Interviewer: A helical arginine stands out on our target, bacterial thioredoxin, where two loops of the starting nanobody meet it. Numbering runs sequentially along each chain, not by an antibody scheme.

The target: MMQAISETDFDEMLHRSEGLVLVDFWADWCGPCSSVGPVLEELAPSYEGQVDFYKVDADKNQQLMRAFGVKSIPTVLLLKPREGGADVVGQLVGSSPMPTYRALIERALNPPPTLMQRFLGLFGSRS

The starting binder: EVQLLESGGGLVQAGDSLRLSCAASGRTSSLLIMGWFRQAPGKEREFVAAIHLIIGFTYYADSVKGRFTISRDNAKNTVYLQMNSLKPEDTAIYYCAASVDGGLTNSLSESEADYWGQGTQVTVSS

The two are predicted to dock like this:
């Protein structure tokens, strides 16, 4: 079962994280949310040690919703912790099948080179 | 509808510290991010630091990381910029800025800032 996180312990969770953090914003009244949780719970063991999976009750954590600009649920955010906070490195709005969540995580763990990095590689990278 | 008032600027010597304050008044409940920009003579205004008012995430320009610390006091609607190990190149007018629309991206951009203070001068002599 995915661990719940709230406004009061969000900051401590980020400080203790050593990898990426996936956050599922949900609520009991949200029909499509009921399909997202089980998919993420099935996916989580494949990423033990690389991605920590959490859920956030949107009704009880409205300031987190506002802070991340989450306007509808289900929404899944992928965060990369850093000193002083985290960067949003992925986002999926709405319910998606497992391959879509897997692709989001894989892209964040193995990001494609930036446009500038690809441009420099085209003109003779100094490898 | 939101007013930002900077204070704490002044003339100091290299190596000294200063603390800037920015107090927000008016309809402050809509603010999500507050931060600081600076403009040296003849240069474009540049981002310095910002803090998210709800979750406390901080953002710093590379040129100030390790020397400057941004913090907040939400009860007073005030943010602070602690500037340590000041250098002559930190000489600038420092502007407080705030945004009501702050997706948690890498920094507060100048174009996203909805409110600006009038600025406070910081001069660092060698």
């Amino acid at each position: 079962m995915m661990q719940a996180i709230s406004e009061t312990d969000f900051d401590e969770m980020l400080h203790r994280s050593e990898g990426l953090v996936l956050v599922d914003f949900w609520a009991d009244w949200c029909g499509p949310c009921s399909s997202v949780g089980p998919v993420l719970e099935e996916l989580a063991p494949s990423y033990e040690g690389q991605v920590d999976f959490y859920k956030v009750d949107a009704d009880k954590n409205q300031q987190l919703m506002r802070a991340f600009g989450v306007k509808s649920i289900p929404t899944v955010l992928l965060l990369k912790p850093r000193e002083g906070g985290a960067d949003v490195v992925g986002q999926l709005v709405g319910s998606s099948p497992m391959p879509t969540y897997r692709a989001l995580i894989e892209r964040a763990l193995n990001p494609p080179p930036t446009l500038m990095q690809r441009f420099l590689g085209l003109f003779g990278s100094r490898s | 509808e939101v007013q930002l008032l900077e204070s704490g600027g002044g003339l100091v010597q290299a190596g000294d510290s200063l603390r800037l304050s920015c107090a927000a008044s008016g309809r402050t409940s809509s603010l999500l991010i507050m931060g600081w920009f600076r403009q040296a003579p003849g240069k474009e205004r540049e981002f310095v630091a910002a803090i998210h008012l709800i979750i406390g995430f901080t953002y710093y320009a590379d040129s100030v990381k390790g020397r400057f610390t941004i913090s907040r006091d939400n009860a007073k609607n005030t943010v602070y910029l602690q500037m340590n190990s000041l250098k002559p190149e930190d000489t600038a007018i420092y502007y407080c800025a705030a945004s009501v629309d702050g997706g948690l991206t890498n920094s507060l951009s100048e174009s996203e800032a909805d409110y600006w203070g009038q600025g406070t001068q910081v001069t660092v002599s060698s």

Designer: Every structure and change in binding here comes from computational prediction, with nothing measured at the bench.

Interviewer: In the binder's CDR2, His52 rests against target Ala67 and hydrogen-bonds to its backbone. Is H52N predicted to be better, worse or equivalent?

Designer: Better, and it becomes the parent sequence. Asn52 keeps the hydrogen bond without the packing, so a smaller polar group may simply fit more comfortably.

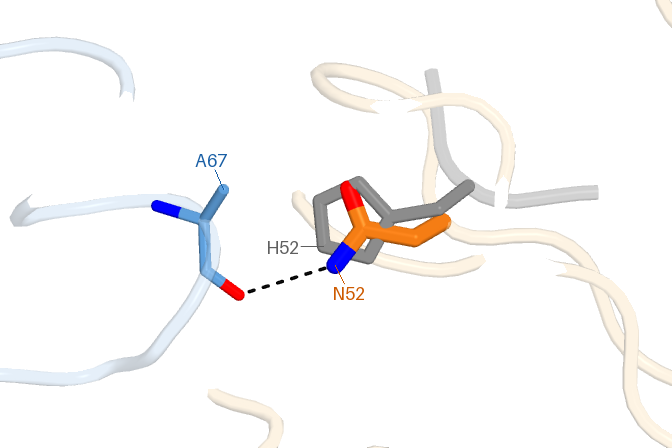
H52N beside target Ala67, with the old side chain gray, the new one orange and the target blue. Only one of the repeated predictions is pictured each time, with dashes for its possible hydrogen bonds; the text goes by what most predictions agree on, which may be fewer bonds.

Interviewer: In CDR3, Leu104 touches target Phe68, Gly69 and Gln91. Does L104F reduce predicted affinity?

Designer: No, it raises it, and the substitution carries forward. Phe104 contacts target Val70, Leu77, Gln91 and Val93. The larger ring probably reaches a hydrophobic patch on the strands that leucine misses.

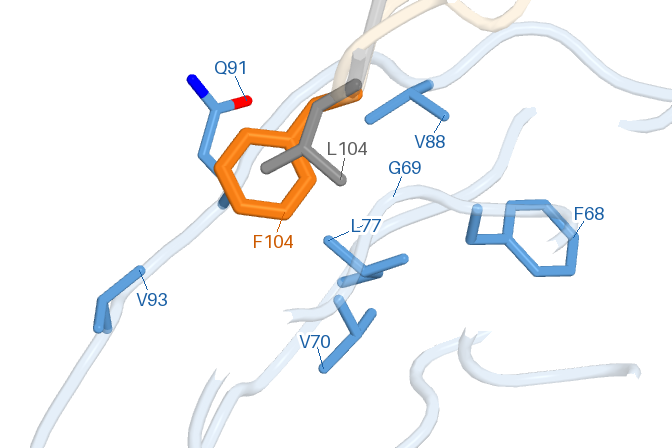
L104F among target Phe68, Val70, Leu77, Gln91 and Val93.

Interviewer: Binder Ile54 lies against Gln63, Arg66 and Ala67 on the target helix. Does I54V sacrifice modelled binding strength?

Designer: Yes, it does, so isoleucine stays. Val54 retains Gln63 and Ala67 but loses Arg66, suggesting that isoleucine's extra carbon helps span this surface.

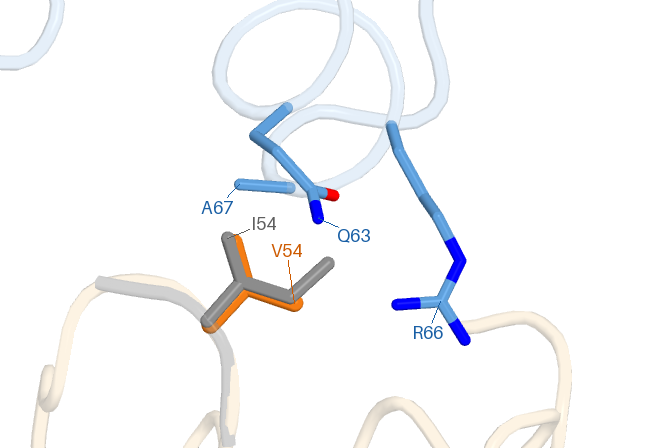
I54V with target Gln63, Arg66 and Ala67.

Interviewer: Asn106 in CDR3 hydrogen-bonds to the backbone of target Ala67. How do you evaluate N106V?

Designer: As a far worse predicted binder. The variant cannot be placed reliably on the target. Valine's side chain cannot hydrogen-bond, so the substitution probably removes an anchor.

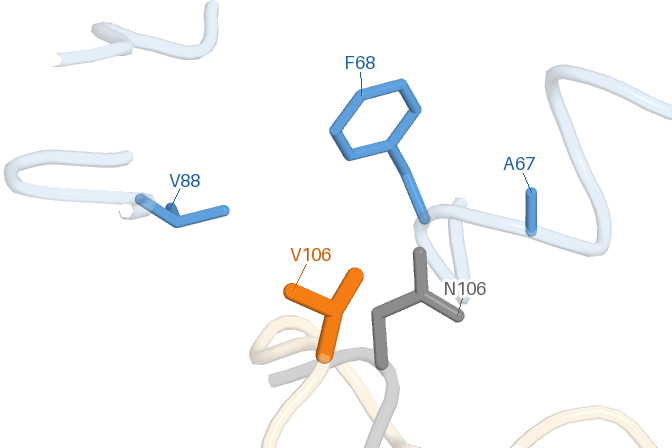
N106V with target Ala67, Phe68 and Val88.

Interviewer: Binder Tyr59 leans on Arg82 in a target loop. Does Y59I lower the expected affinity?

Designer: Yes, sharply. Ile59 only grazes Arg82, and binder Phe104 loses target Val93. A ring may suit arginine's flat end better than a branched chain does, and the disturbance seems to spread.

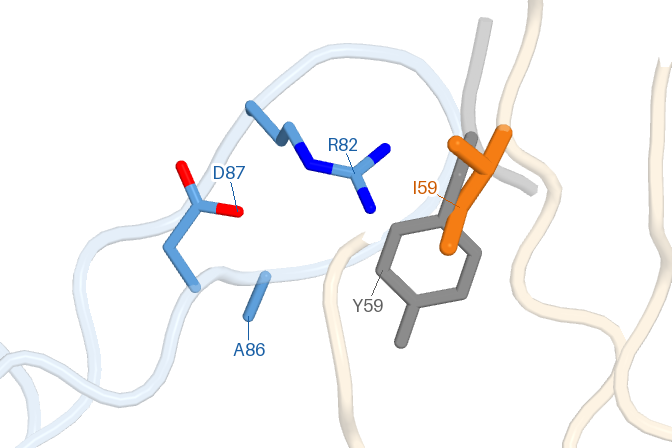
Y59I with target Arg82, Ala86 and Asp87.

Interviewer: Asp101 in CDR3 forms a salt bridge with target Lys71. Does D101L cost binding strength?

Designer: Yes, predicted strength falls. Leu101 finds no lasting contact, and binder Tyr59 loses target Arg82, although binder Phe104 gains target Phe68. The missing charge pair is the likeliest cause.

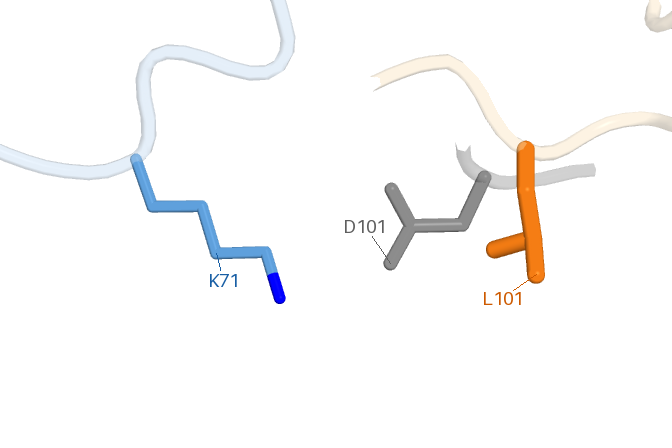
D101L with target Lys71.

Interviewer: Y59N replaces the binder tyrosine resting on target Arg82 with a small amide. Better, worse or equivalent?

Designer: A worse binder in the prediction, even though Asn59 hydrogen-bonds to Arg82. That bond may explain why the loss is milder than with isoleucine, but it apparently cannot replace the ring's broad contact.

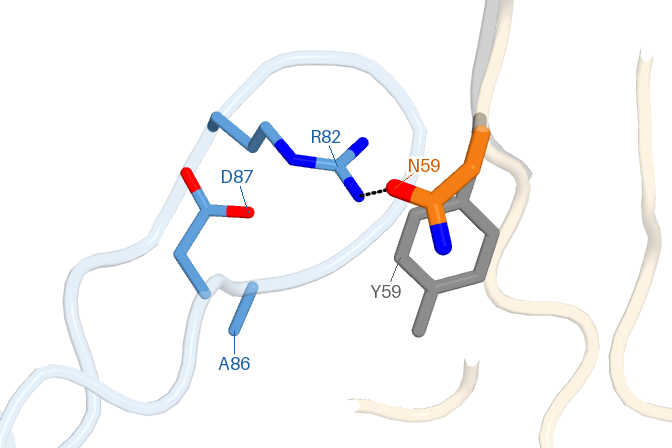
Y59N with target Arg82, Ala86 and Asp87.

Interviewer: Does N106L, at the binder asparagine bonded to the backbone of target Ala67, reduce computed affinity?

Designer: Yes, greatly, and no dependable bound arrangement emerges. Leucine is close to asparagine in shape, so together with valine this points to a need for the polar amide.

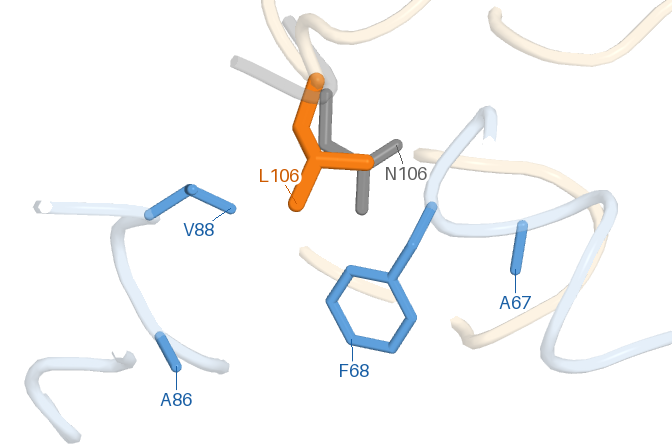
N106L laid onto the parent's pose, with target Ala67, Phe68, Ala86 and Val88.

Interviewer: I54N changes the binder isoleucine covering target Gln63, Arg66 and Ala67. Is strength sacrificed?

Designer: Yes, predicted strength drops steeply, leaving the binder's placement uncertain. Shortening this side chain hurts and making it polar hurts more, which suggests that hydrophobic coverage of the helix matters.

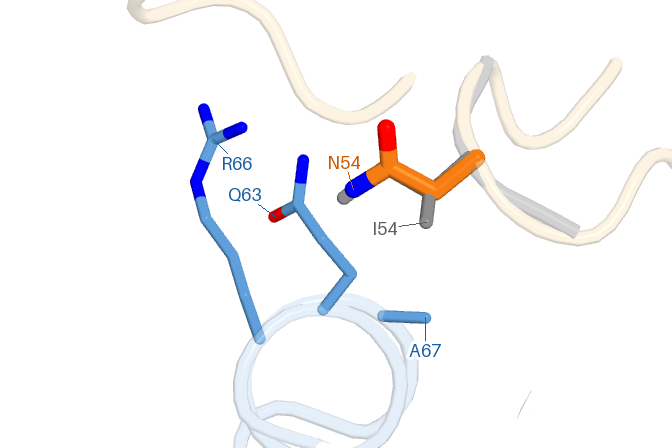
I54N laid onto the parent's pose, with target Gln63, Arg66 and Ala67.

Interviewer: Binder Asn52 hydrogen-bonds to the backbone of target Ala67. How does N52I compare with the parent sequence?

Designer: It is predicted to bind far worse, with no trustworthy pose to inspect. Histidine and asparagine can both donate that hydrogen bond, and isoleucine cannot, which probably accounts for the drop.

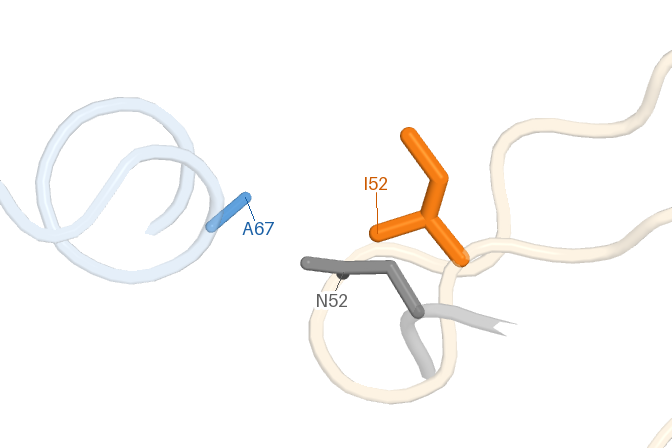
N52I with target Ala67.

Interviewer: Binder Ile55 sits against target Ala67 and Phe68. Does I55R reduce affinity?

Designer: Yes, by a large predicted margin, and the new contacts are uncertain. A long, charged side chain is probably hard to accommodate against a methyl group and an aromatic ring.

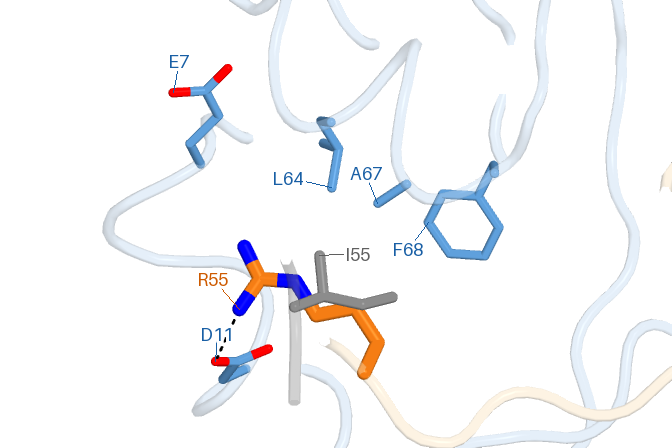
I55R with target Glu7, Asp11, Leu64, Ala67 and Phe68.

Interviewer: Binder Phe104 covers target Val70, Leu77, Gln91 and Val93. Does F104V give up modelled strength?

Designer: Yes, it does. Of those partners, Val104 keeps only Gln91. With both valine and leucine trailing phenylalanine, the patch seems to require reach as well as hydrophobicity.

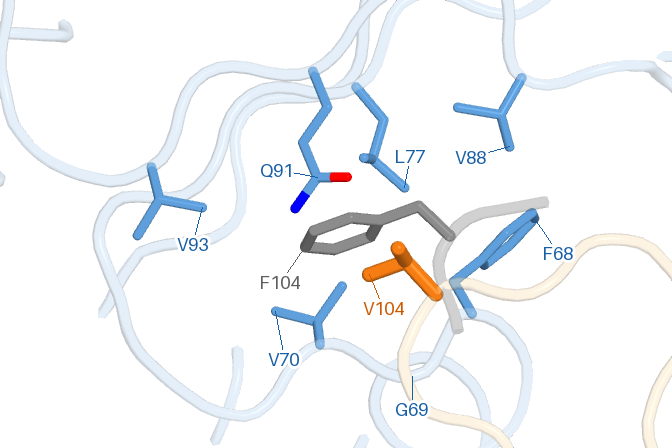
F104V among target Phe68, Val70, Leu77, Gln91 and Val93.

Interviewer: In CDR1, the backbone of Leu31 hydrogen-bonds to target Arg66. Is L31Q better, worse or equivalent?

Designer: Worse, as predicted, so the parent sequence stands. Gln31 hardly reaches Arg66. The loop may shift, but the contacts don't show why changing a side chain would break a backbone bond.

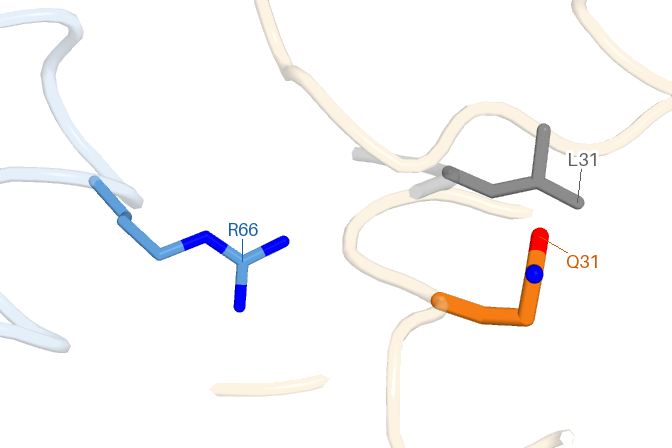
L31Q with target Arg66.

Interviewer: Binder Leu32 touches target Ala67 in the parent sequence. Does L32V lower predicted affinity?

Designer: No, it raises it, and this variant becomes the parent sequence. Val32 only brushes target Arg66 and Ala67, and binder Leu31 loses its backbone bond to Arg66. The contacts don't explain the gain, and they cast doubt on that bond as the explanation for L31Q.

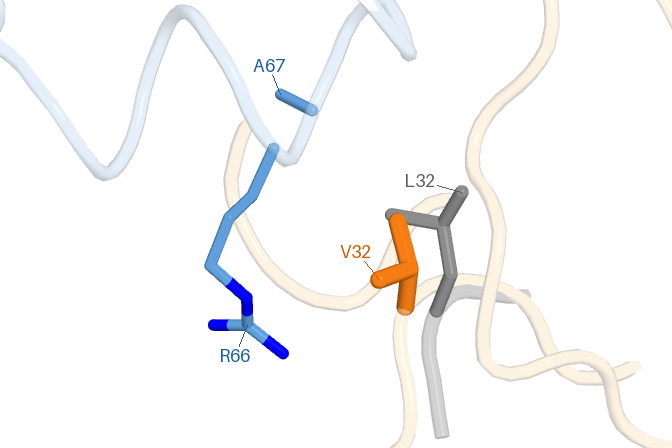
L32V with target Arg66 and Ala67.

Interviewer: Binder Ser29 hydrogen-bonds through its backbone to target Arg66. Does S29Y sacrifice strength?

Designer: No, predicted strength is roughly preserved, and the parent sequence keeps serine. Tyr29 makes the same backbone bond, so the side chain probably contributes little.

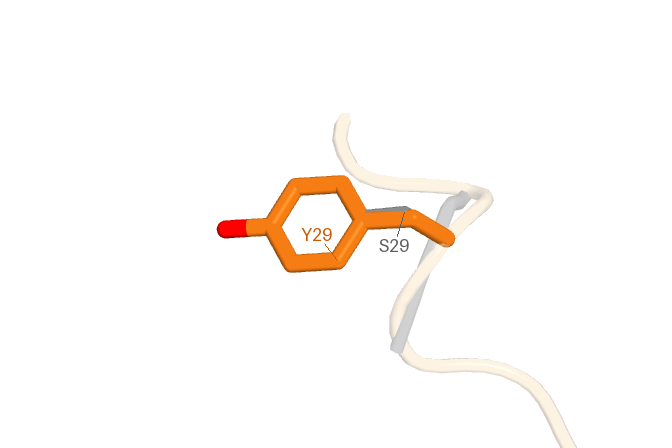
S29Y, with no target residue near enough to draw.

Interviewer: Which design comes out best overall?

Designer: H52N/L104F/L32V, which is predicted to bind far better than the start and has a confidently modelled interface.

Its sequence: EVQLLESGGGLVQAGDSLRLSCAASGRTSSLVIMGWFRQAPGKEREFVAAINLIIGFTYYADSVKGRFTISRDNAKNTVYLQMNSLKPEDTAIYYCAASVDGGFTNSLSESEADYWGQGTQVTVSS

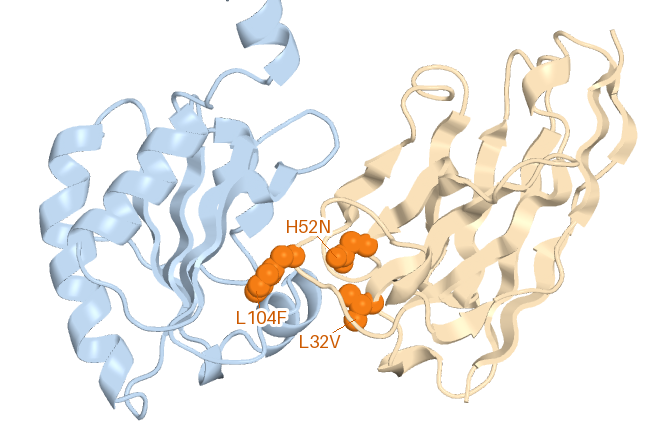
The final complex, with the target pale blue, the binder pale orange and the substituted side chains as orange spheres.

Interviewer: What does this target want from a binder?

Designer: The predictions favor hydrogen bonds to the backbone of target Ala67, surrounded by hydrophobic packing. On the binder, that means asparagine at 52, isoleucine at 54 and 55 against the helix, and a large aromatic at 104 reaching the strands. An acidic Asp101 pairs with target Lys71. Binder Asn106 and Tyr59 also outperform their replacements, although neither appears among the final model's contacts.

Binder Phe57 lies against target Leu14 and Phe68, while the backbone of binder Thr58 bonds to target Arg82 and Gly84, but no variant tests either. CDR1 holds target Arg66 through the backbones of Ser29 and Ser30, tolerates tyrosine at 29, and does better with leucine at 31 and valine at 32.

The predictions argue against aliphatic replacements for either asparagine, a shorter or polar side chain at 54, arginine at 55, losing the charge at 101, and giving up the rings at 59 and 104.